# Editing a minibinder against a Pinctada fucata C-type lectin

The target was putative C-type lectin 2 from Pinctada fucata.

Target sequence, possibly a single domain: MNWISLSTFLLFVAAAYGRCPSGWHQYLTNCFHLSRDKETMPNAEILCERIAKQYHGKGSLATVNDAGTDKFLMDLIDASNASSYFNGLNSLSEDGKWTWIRNGASATYINWASDQPNNRGGEELCALMNGAAIGQKFPGQGRKWTDDPCSSSFNYICEIPQLKVAGTGVVG

Starting binder sequence: MKLIKITLGELKEHVKKYKKTKKPIILLVKTPSGKRFFVNLDKDDIMFKKYPNDDDDDDEDEKEIKKILDEILK

Predicted complex (target, then binder):
Amino acid sequence: MNWISLSTFLLFVAAAYGRCPSGWHQYLTNCFHLSRDKETMPNAEILCERIAKQYHGKGSLATVNDAGTDKFLMDLIDASNASSYFNGLNSLSEDGKWTWIRNGASATYINWASDQPNNRGGEELCALMNGAAIGQKFPGQGRKWTDDPCSSSFNYICEIPQLKVAGTGVVG
Amino acid sequence: MKLIKITLGELKEHVKKYKKTKKPIILLVKTPSGKRFFVNLDKDDIMFKKYPNDDDDDDEDEKEIKKILDEILK
């Protein structure tokens, strides 16, 4: 066995070890799953934690810290059968202060639609990511975020951090 | 369904009300230590944990919440 064959084998093992579970989508170091079911935001968070444990991961509703992650997830939403998905952004700890459910950190990136968040009715403390199709009914809301009651039922996006992604792009 | 913010001391009252009425409600429970927990009273097996950025404490508040839920919803 030559050294080239051994190096190729080690690269495949590292890539396979870093891969997302079946049905999950990889972006950089993280794995994302778009639910097929609808839940309230708190139930969705619990389900994301339970689902991730089956893959020996620490899961939560998705954290979206930059435009690249946002675009990646929006492209997945547009390819899906549902139009709106909860992420982990919420204002439940303090009205008007938007934090991520995973770690309580203040949001540094948010993609609000115009006039959002509007806290309509005083209880819209959760964020929805809306696909392009939403813009047909609600102009300006497609591929943007809106606030909505955490007690509403929507599809949701789970995330598992992936610690390493060695050999990414070579296998693809 | 409505989300309300309560203290840990108010939890028993709300859980008893849910047991009697079965009206779904989401509780955001703030504990004396400053931690926050979701308690979703819509189906019997729903409990959600959220903690602040500082998490050096163990789960004493979580155990108390679970104890209250178990004692009343059992």
């Amino acid at each position: 066995m030559n050294w080239i064959s051994l190096s190729t084998f080690l690269l495949f093992v590292a890539a396979a070890y870093g891969r997302c579970p079946s049905g999950w989508h990889q972006y950089l170091t993280n794995c994302f799953h778009l639910s097929r079911d609808k839940e309230t935001m708190p139930n969705a968070e619990i389900l994301c934690e339970r689902i991730a444990k089956q893959y020996h991961g620490k899961g939560s509703l998705a954290t979206v810290n930059d435009a690249g992650t946002d675009k990646f997830l929006m492209d997945l939403i547009d390819a899906s059968n549902a139009s709106s998905y909860f992420n982990g952004l919420n204002s439940l700890s303090e009205d008007g202060k938007w934090t991520w459910i995973r770690n309580g950190a203040s949001a540094t990136y948010i993609n609000w639609a115009s006039d959002q968040p509007n806290n309509r009715g005083g209880e819209e403390l959760c964020a929805l990511m809306n696909g392009a199709a939403i813009g047909q009914k609600f102009p300006g809301q497609g591929r943007k975020w809106t606030d909505d009651p955490c007690s509403s039922s929507f599809n949701y996006i789970c995330e598992i951090p992936q610690l390493k992604v060695a050999g990414t792009g070579v296998v693809g | 369904m409505k989300l309300i913010k309560i203290t840990l001391g108010e939890l028993k009252e709300h859980v008893k009300k849910y047991k009697k009425t079965k009206k779904p409600i989401i509780l955001l429970v703030k504990t004396p230590s400053g931690k926050r927990f979701f308690v979703n009273l819509d189906k019997d097996d729903i409990m959600f944990k959220k903690y602040p950025n500082d998490d050096d404490d163990d789960d004493e508040d979580e155990k108390e919440i679970k104890k209250i839920l178990d004692e009343i919803l059992k």

All structures were computer models, and every effect on binding was predicted from them rather than measured.

## Mutant 1: L28N, I46V and F48V

In this binder, L28N, I46V and F48V together were predicted to leave binding about the same. The starting design could not be placed reliably on the target. In the mutant, N28 on strand 2 hydrogen-bonded to target E124, while V46 and V48 on strand 4 made no lasting contact. The hydrogen bond came with no net gain, and the starting design was retained.

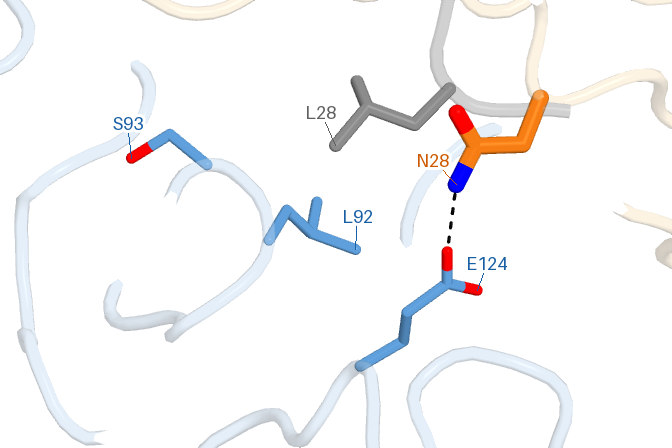
Binder edit L28N near target L92, S93 and E124, with the old side chain gray, the new one orange and target residues blue. The close-ups each come from a single predicted structure, whose polar contacts are dashed; only those that persist from model to model count as bonds in the text.

## Mutant 2: F38R and N53R

F38R with N53R was expected to weaken the complex. The edits put positive charges on strand 3 and in a loop, removing an aromatic ring at the first site. Neither design had a dependable pose, so contacts could not explain the decline. Both edits were dropped.

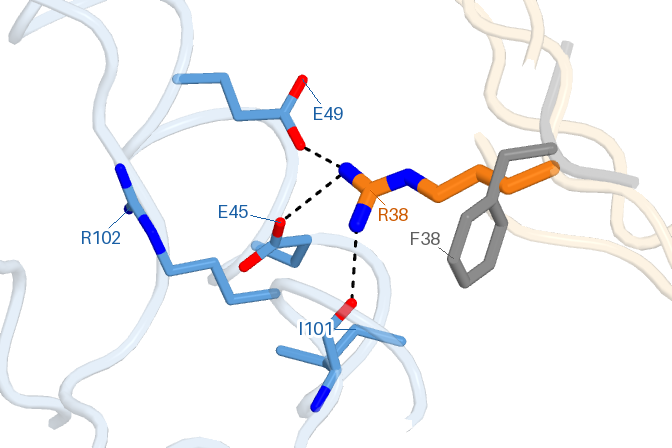
F38R near target E45, E49, I101 and R102, with the old binder overlaid on the new pose.

## Mutant 3: L3A and F38Y

For predicted binding, L3A with F38Y made the binder inferior to the starting design. The pair shortened a hydrophobic side chain on strand 1 and added a hydroxyl to the strand 3 ring. Placement remained uncertain, leaving the cause open, and neither edit was kept.

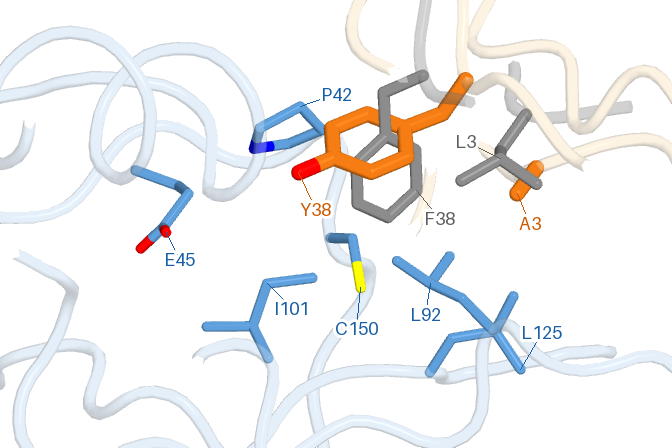
F38Y and L3A with target P42, E45, L92, I101, L125 and C150.

## Mutant 4: P52V

The P52V mutant was expected to bind about as tightly as the starting design. Replacing this loop proline lifted a backbone constraint, but the binder still found no well-defined position on the target. The starting design remained the best so far.

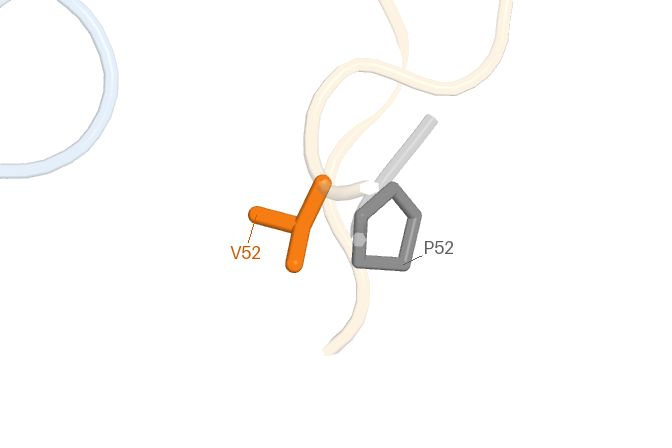
P52V, with no target residue near enough to be drawn.

## Mutant 5: L3M, N40I and P52V

L3M, N40I and P52V together seemed to help predicted binding. The binder now had a defined pose. M3 on strand 1 lay against target P42, E124, C150 and S151, and I40 on strand 3 met target P42 and N43. A flexible methionine and a nonpolar replacement for asparagine plausibly suited the surface around the target's proline ring.

Binder V52 made no consistent contact and had been neutral alone, which pointed toward the other edits without separating them. All three were carried forward.

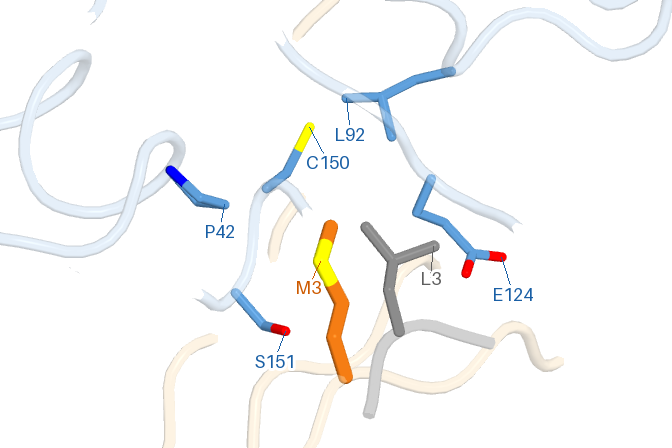
L3M among target P42, L92, E124, C150 and S151.

## Mutant 6: M47K

In this binder, M47K boosted predicted binding. On strand 4, M47 had rested against I46 and R50 of a target helix. K47 preserved those contacts and added a hydrogen bond to target N43, suggesting that its hydrocarbon stem replaced methionine while its amine supplied a polar interaction. Binder R36 also gained contact with target S93, and binder I40 with target I46. The edit was kept.

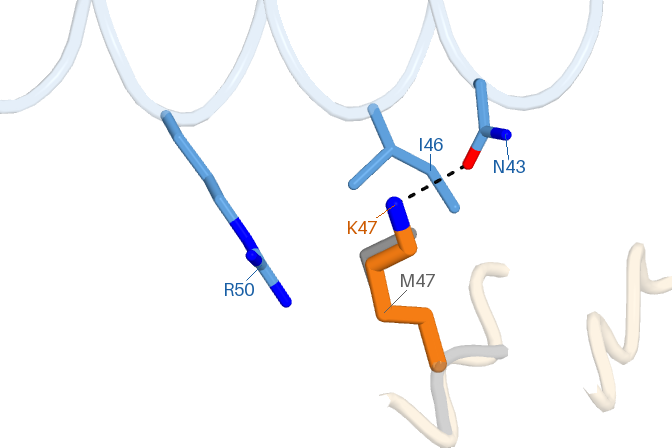
M47K beside target N43, I46 and R50.

## Mutant 7: F38V

F38V was expected to weaken the complex greatly. On strand 3, F38 had nestled among target M41, P42, E45, L92 and I101, a largely hydrophobic patch. With valine, the binder no longer docked reliably. The short, branched side chain probably could not cover the surface spanned by the ring, and F38 was retained.

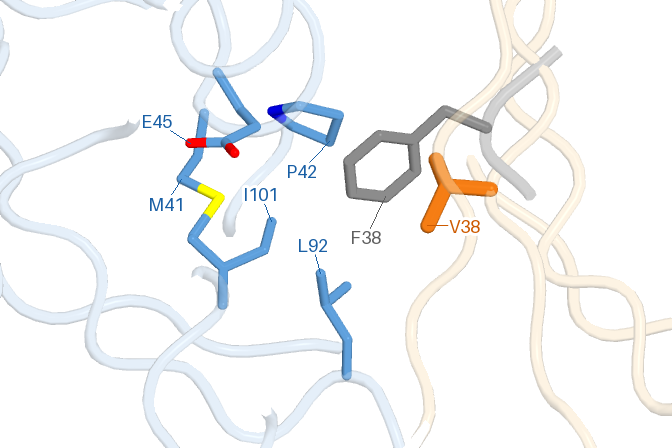
F38V with target M41, P42, E45, L92 and I101.

## Mutant 8: F38Y, I40K and K47Q

In modelled binding, F38Y, I40K and K47Q made the binder far inferior to the best design so far. The pose became uncertain. Previously, F38 had covered the hydrophobic patch, I40 had touched target P42, N43 and I46, and K47 had hydrogen-bonded to target N43. Burying a hydroxyl or a charge at the nonpolar sites may have been costly, though no single edit could be blamed. All three were discarded.

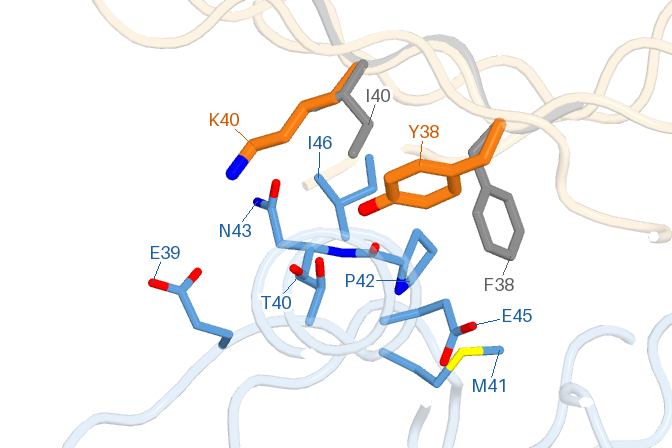
F38Y and I40K near target E39 through N43, E45 and I46, with the mutant overlaid on the earlier design's pose.

## Mutant 9: M3I, R36N and Y51F

The mutant with M3I, R36N and Y51F was expected to bind much more weakly than the best design so far. I3 still reached target P42 and C150 but lost methionine's contacts with E124 and S151. N36 only grazed target S93, where arginine had packed. In the loop, F51 kept tyrosine's contacts with target L92 and I101 and added N90.

Elsewhere, binder K5 lost its packing and salt bridge with target E124, and binder F38 lost target E45. New hydrogen bonds joined the binder's M1 backbone to target S151 and binder K5 to the target's L92 backbone, while binder K2 formed a salt bridge with target E123. These gains apparently did not offset the losses, although the edits were not tested separately. None was kept.

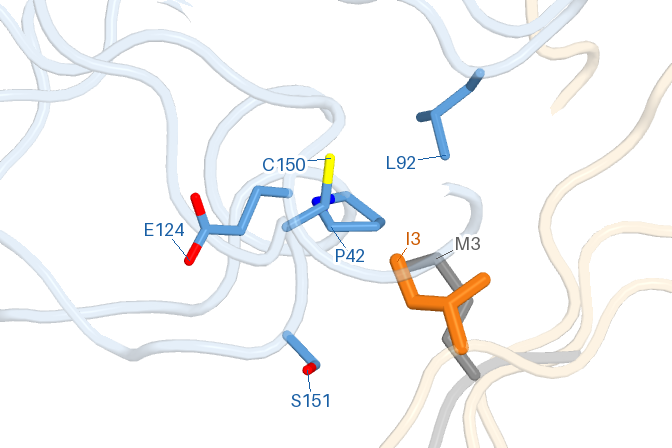
M3I among target P42, L92, E124, C150 and S151.

## Mutant 10: F38Q and N53T

F38Q with N53T seemed to hurt predicted binding severely, and the mutant had no reliable pose. Loop residue N53 had only brushed target R102, whereas F38 had filled the hydrophobic patch. Trading the ring for a polar amide was therefore the likelier cause, in line with F38V. The pair was dropped.

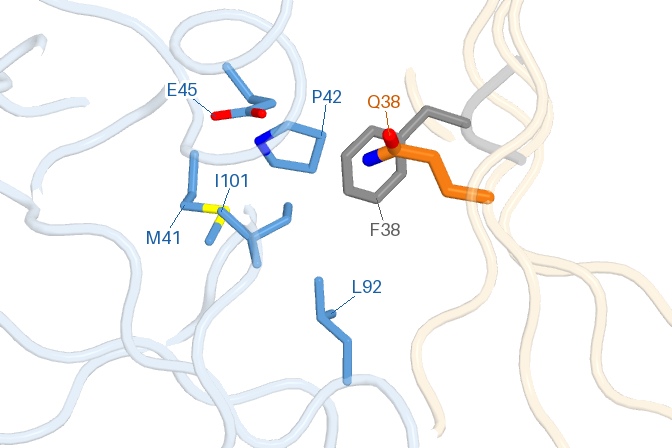
F38Q with target M41, P42, E45, L92 and I101.

## Mutant 11: I26F

In this binder, I26F sharply reduced predicted binding. I26 on strand 2 had fitted against target T40 and P42, but with phenylalanine the binder's placement became doubtful. Both side chains are hydrophobic, so the ring was probably too bulky or poorly shaped for this site. I26 stayed.

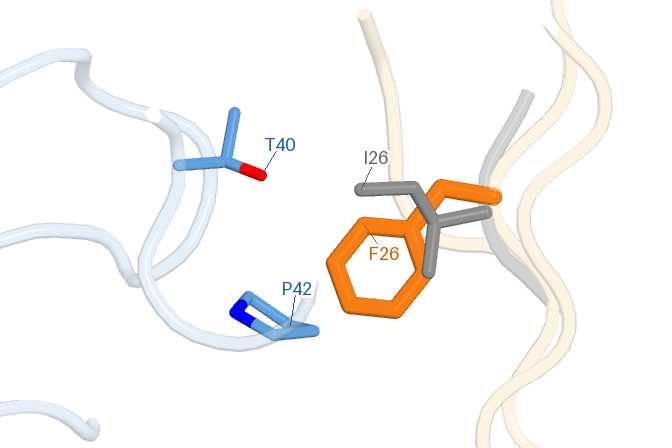
I26F beside target T40 and P42.

## Mutant 12: D45E and N53G

D45E with N53G was expected to strengthen the complex. The contacts did not explain why: neither acid at binder position 45, on strand 4, engaged the target consistently, and G53 skimmed target R102 much as N53 had. Glycine may have let the loop settle more easily. Both edits entered the best design so far.

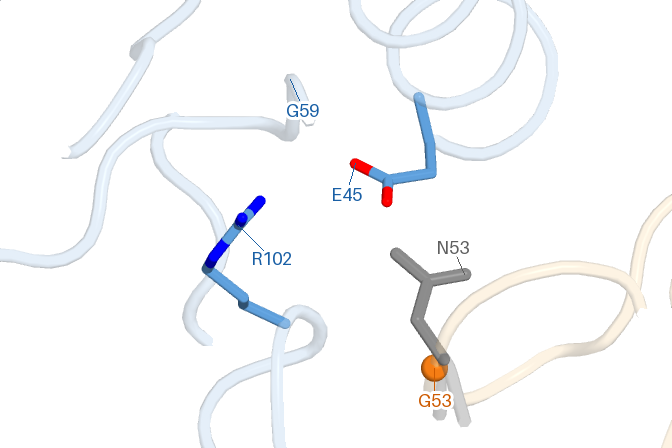
N53G near target E45, G59 and R102.

## Mutant 13: R36K

For predicted binding, R36K made the binder superior to the best design so far. By this stage, R36 on strand 3 had no persistent target contact, while K36 lightly touched target L92, S93 and E94. Lysine may have positioned the same charge better beside that glutamate, although such faint contacts were thin evidence. The edit was carried forward.

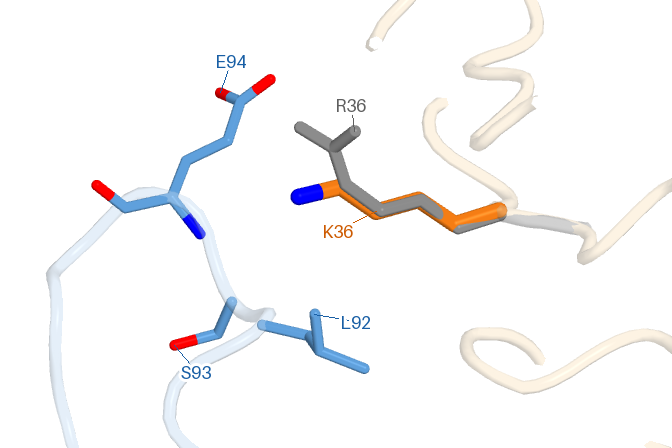
R36K beside target L92, S93 and E94.

## Mutant 14: D42E and D44K

The mutant with D42E and D44K was expected to bind more tightly than the best design so far. Neither aspartate had held a target contact. The longer E42 on strand 3 hydrogen-bonded to target N43, and loop residue K44 formed a salt bridge with target E39.

Extra reach and complementary charge plausibly outweighed the packing lost between binder I40 and target I46, and between binder K47 and target R50. Both edits were kept, with their separate contributions unresolved.

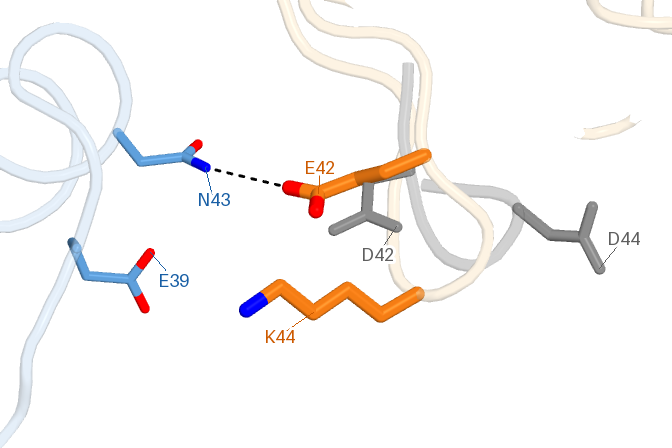
D42E and D44K with target E39 and N43.

## Mutant 15: E64L

E64L seemed to hurt predicted binding. Neither side chain at this helix 2 position made a stable target contact, but the salt bridge between binder K44 and target E39 disappeared. The effect was presumably indirect, by a route the contacts did not reveal. E64 was retained.

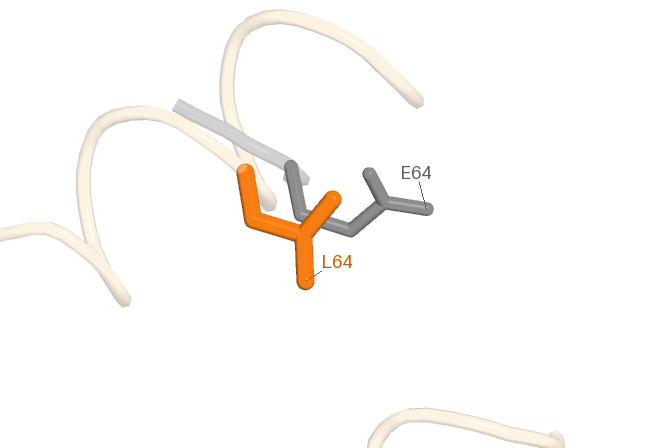
E64L, with no target residue close enough to be shown.

## Mutant 16: E45Q and D54W

In this binder, E45Q with D54W reduced predicted binding. Binder E45 had by now formed a salt bridge with target R50, which the neutral Q45 scarcely reached. Loop residue D54 had paired with target K58. W54 instead lay against target E49, K58 and R102 and hydrogen-bonded to the target's G59 backbone.

Binder G53 gained a hydrogen bond between its backbone and that of target R102, while binder K44 lost its bridge to target E39. The lost charge pairs probably mattered more than the added contacts. Neither edit was kept.

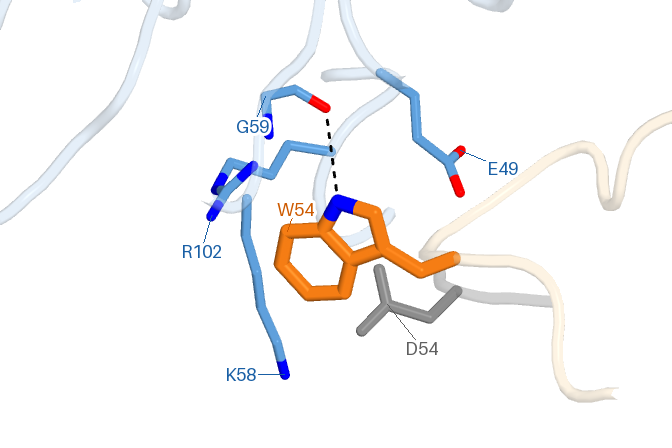
D54W among target E49, K58, G59 and R102.

## The overall best design

Mutant 14 was the best overall, carrying L3M, R36K, N40I, D42E, D44K, D45E, M47K, P52V and N53G. Its predicted binding was far better than that of the starting design, and its interface was modelled with confidence.

Final binder sequence: MKMIKITLGELKEHVKKYKKTKKPIILLVKTPSGKKFFVILEKKEIKFKKYVGDDDDDDEDEKEIKKILDEILK

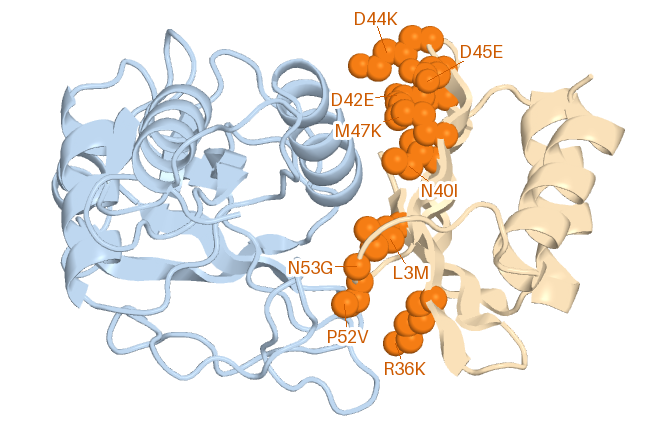
The whole final complex, with the target pale blue, the binder pale orange and side chains that differ from the start as orange spheres.

## What the predictions favored

The predictions favored a nonpolar center around target P42: a long, flexible methionine at binder position 3, isoleucines at 26 and 40, and phenylalanine at 38, which also reached target M41, L92 and I101. Binder L28 and Y51 added cover over target L92, with Y51 also hydrogen-bonding to target N90.

Around that center, they favored long polar side chains and complementary charges. Binder E42 and K47 hydrogen-bonded to target N43. In the final model, binder lysines paired with target acids: K5 with E124, K30 and K36 with E94, K44 with E39, and K49 with E49. Binder acids E45 and D54 paired with target R50 and K58, respectively.

The clearest things to avoid were an aromatic ring at binder position 26 and the loss of F38, since every mutant lacking it fared worse. Evidence from combined edits also argued against a shorter side chain at 3, a charge at 40 and removal of the acids at 45 and 54.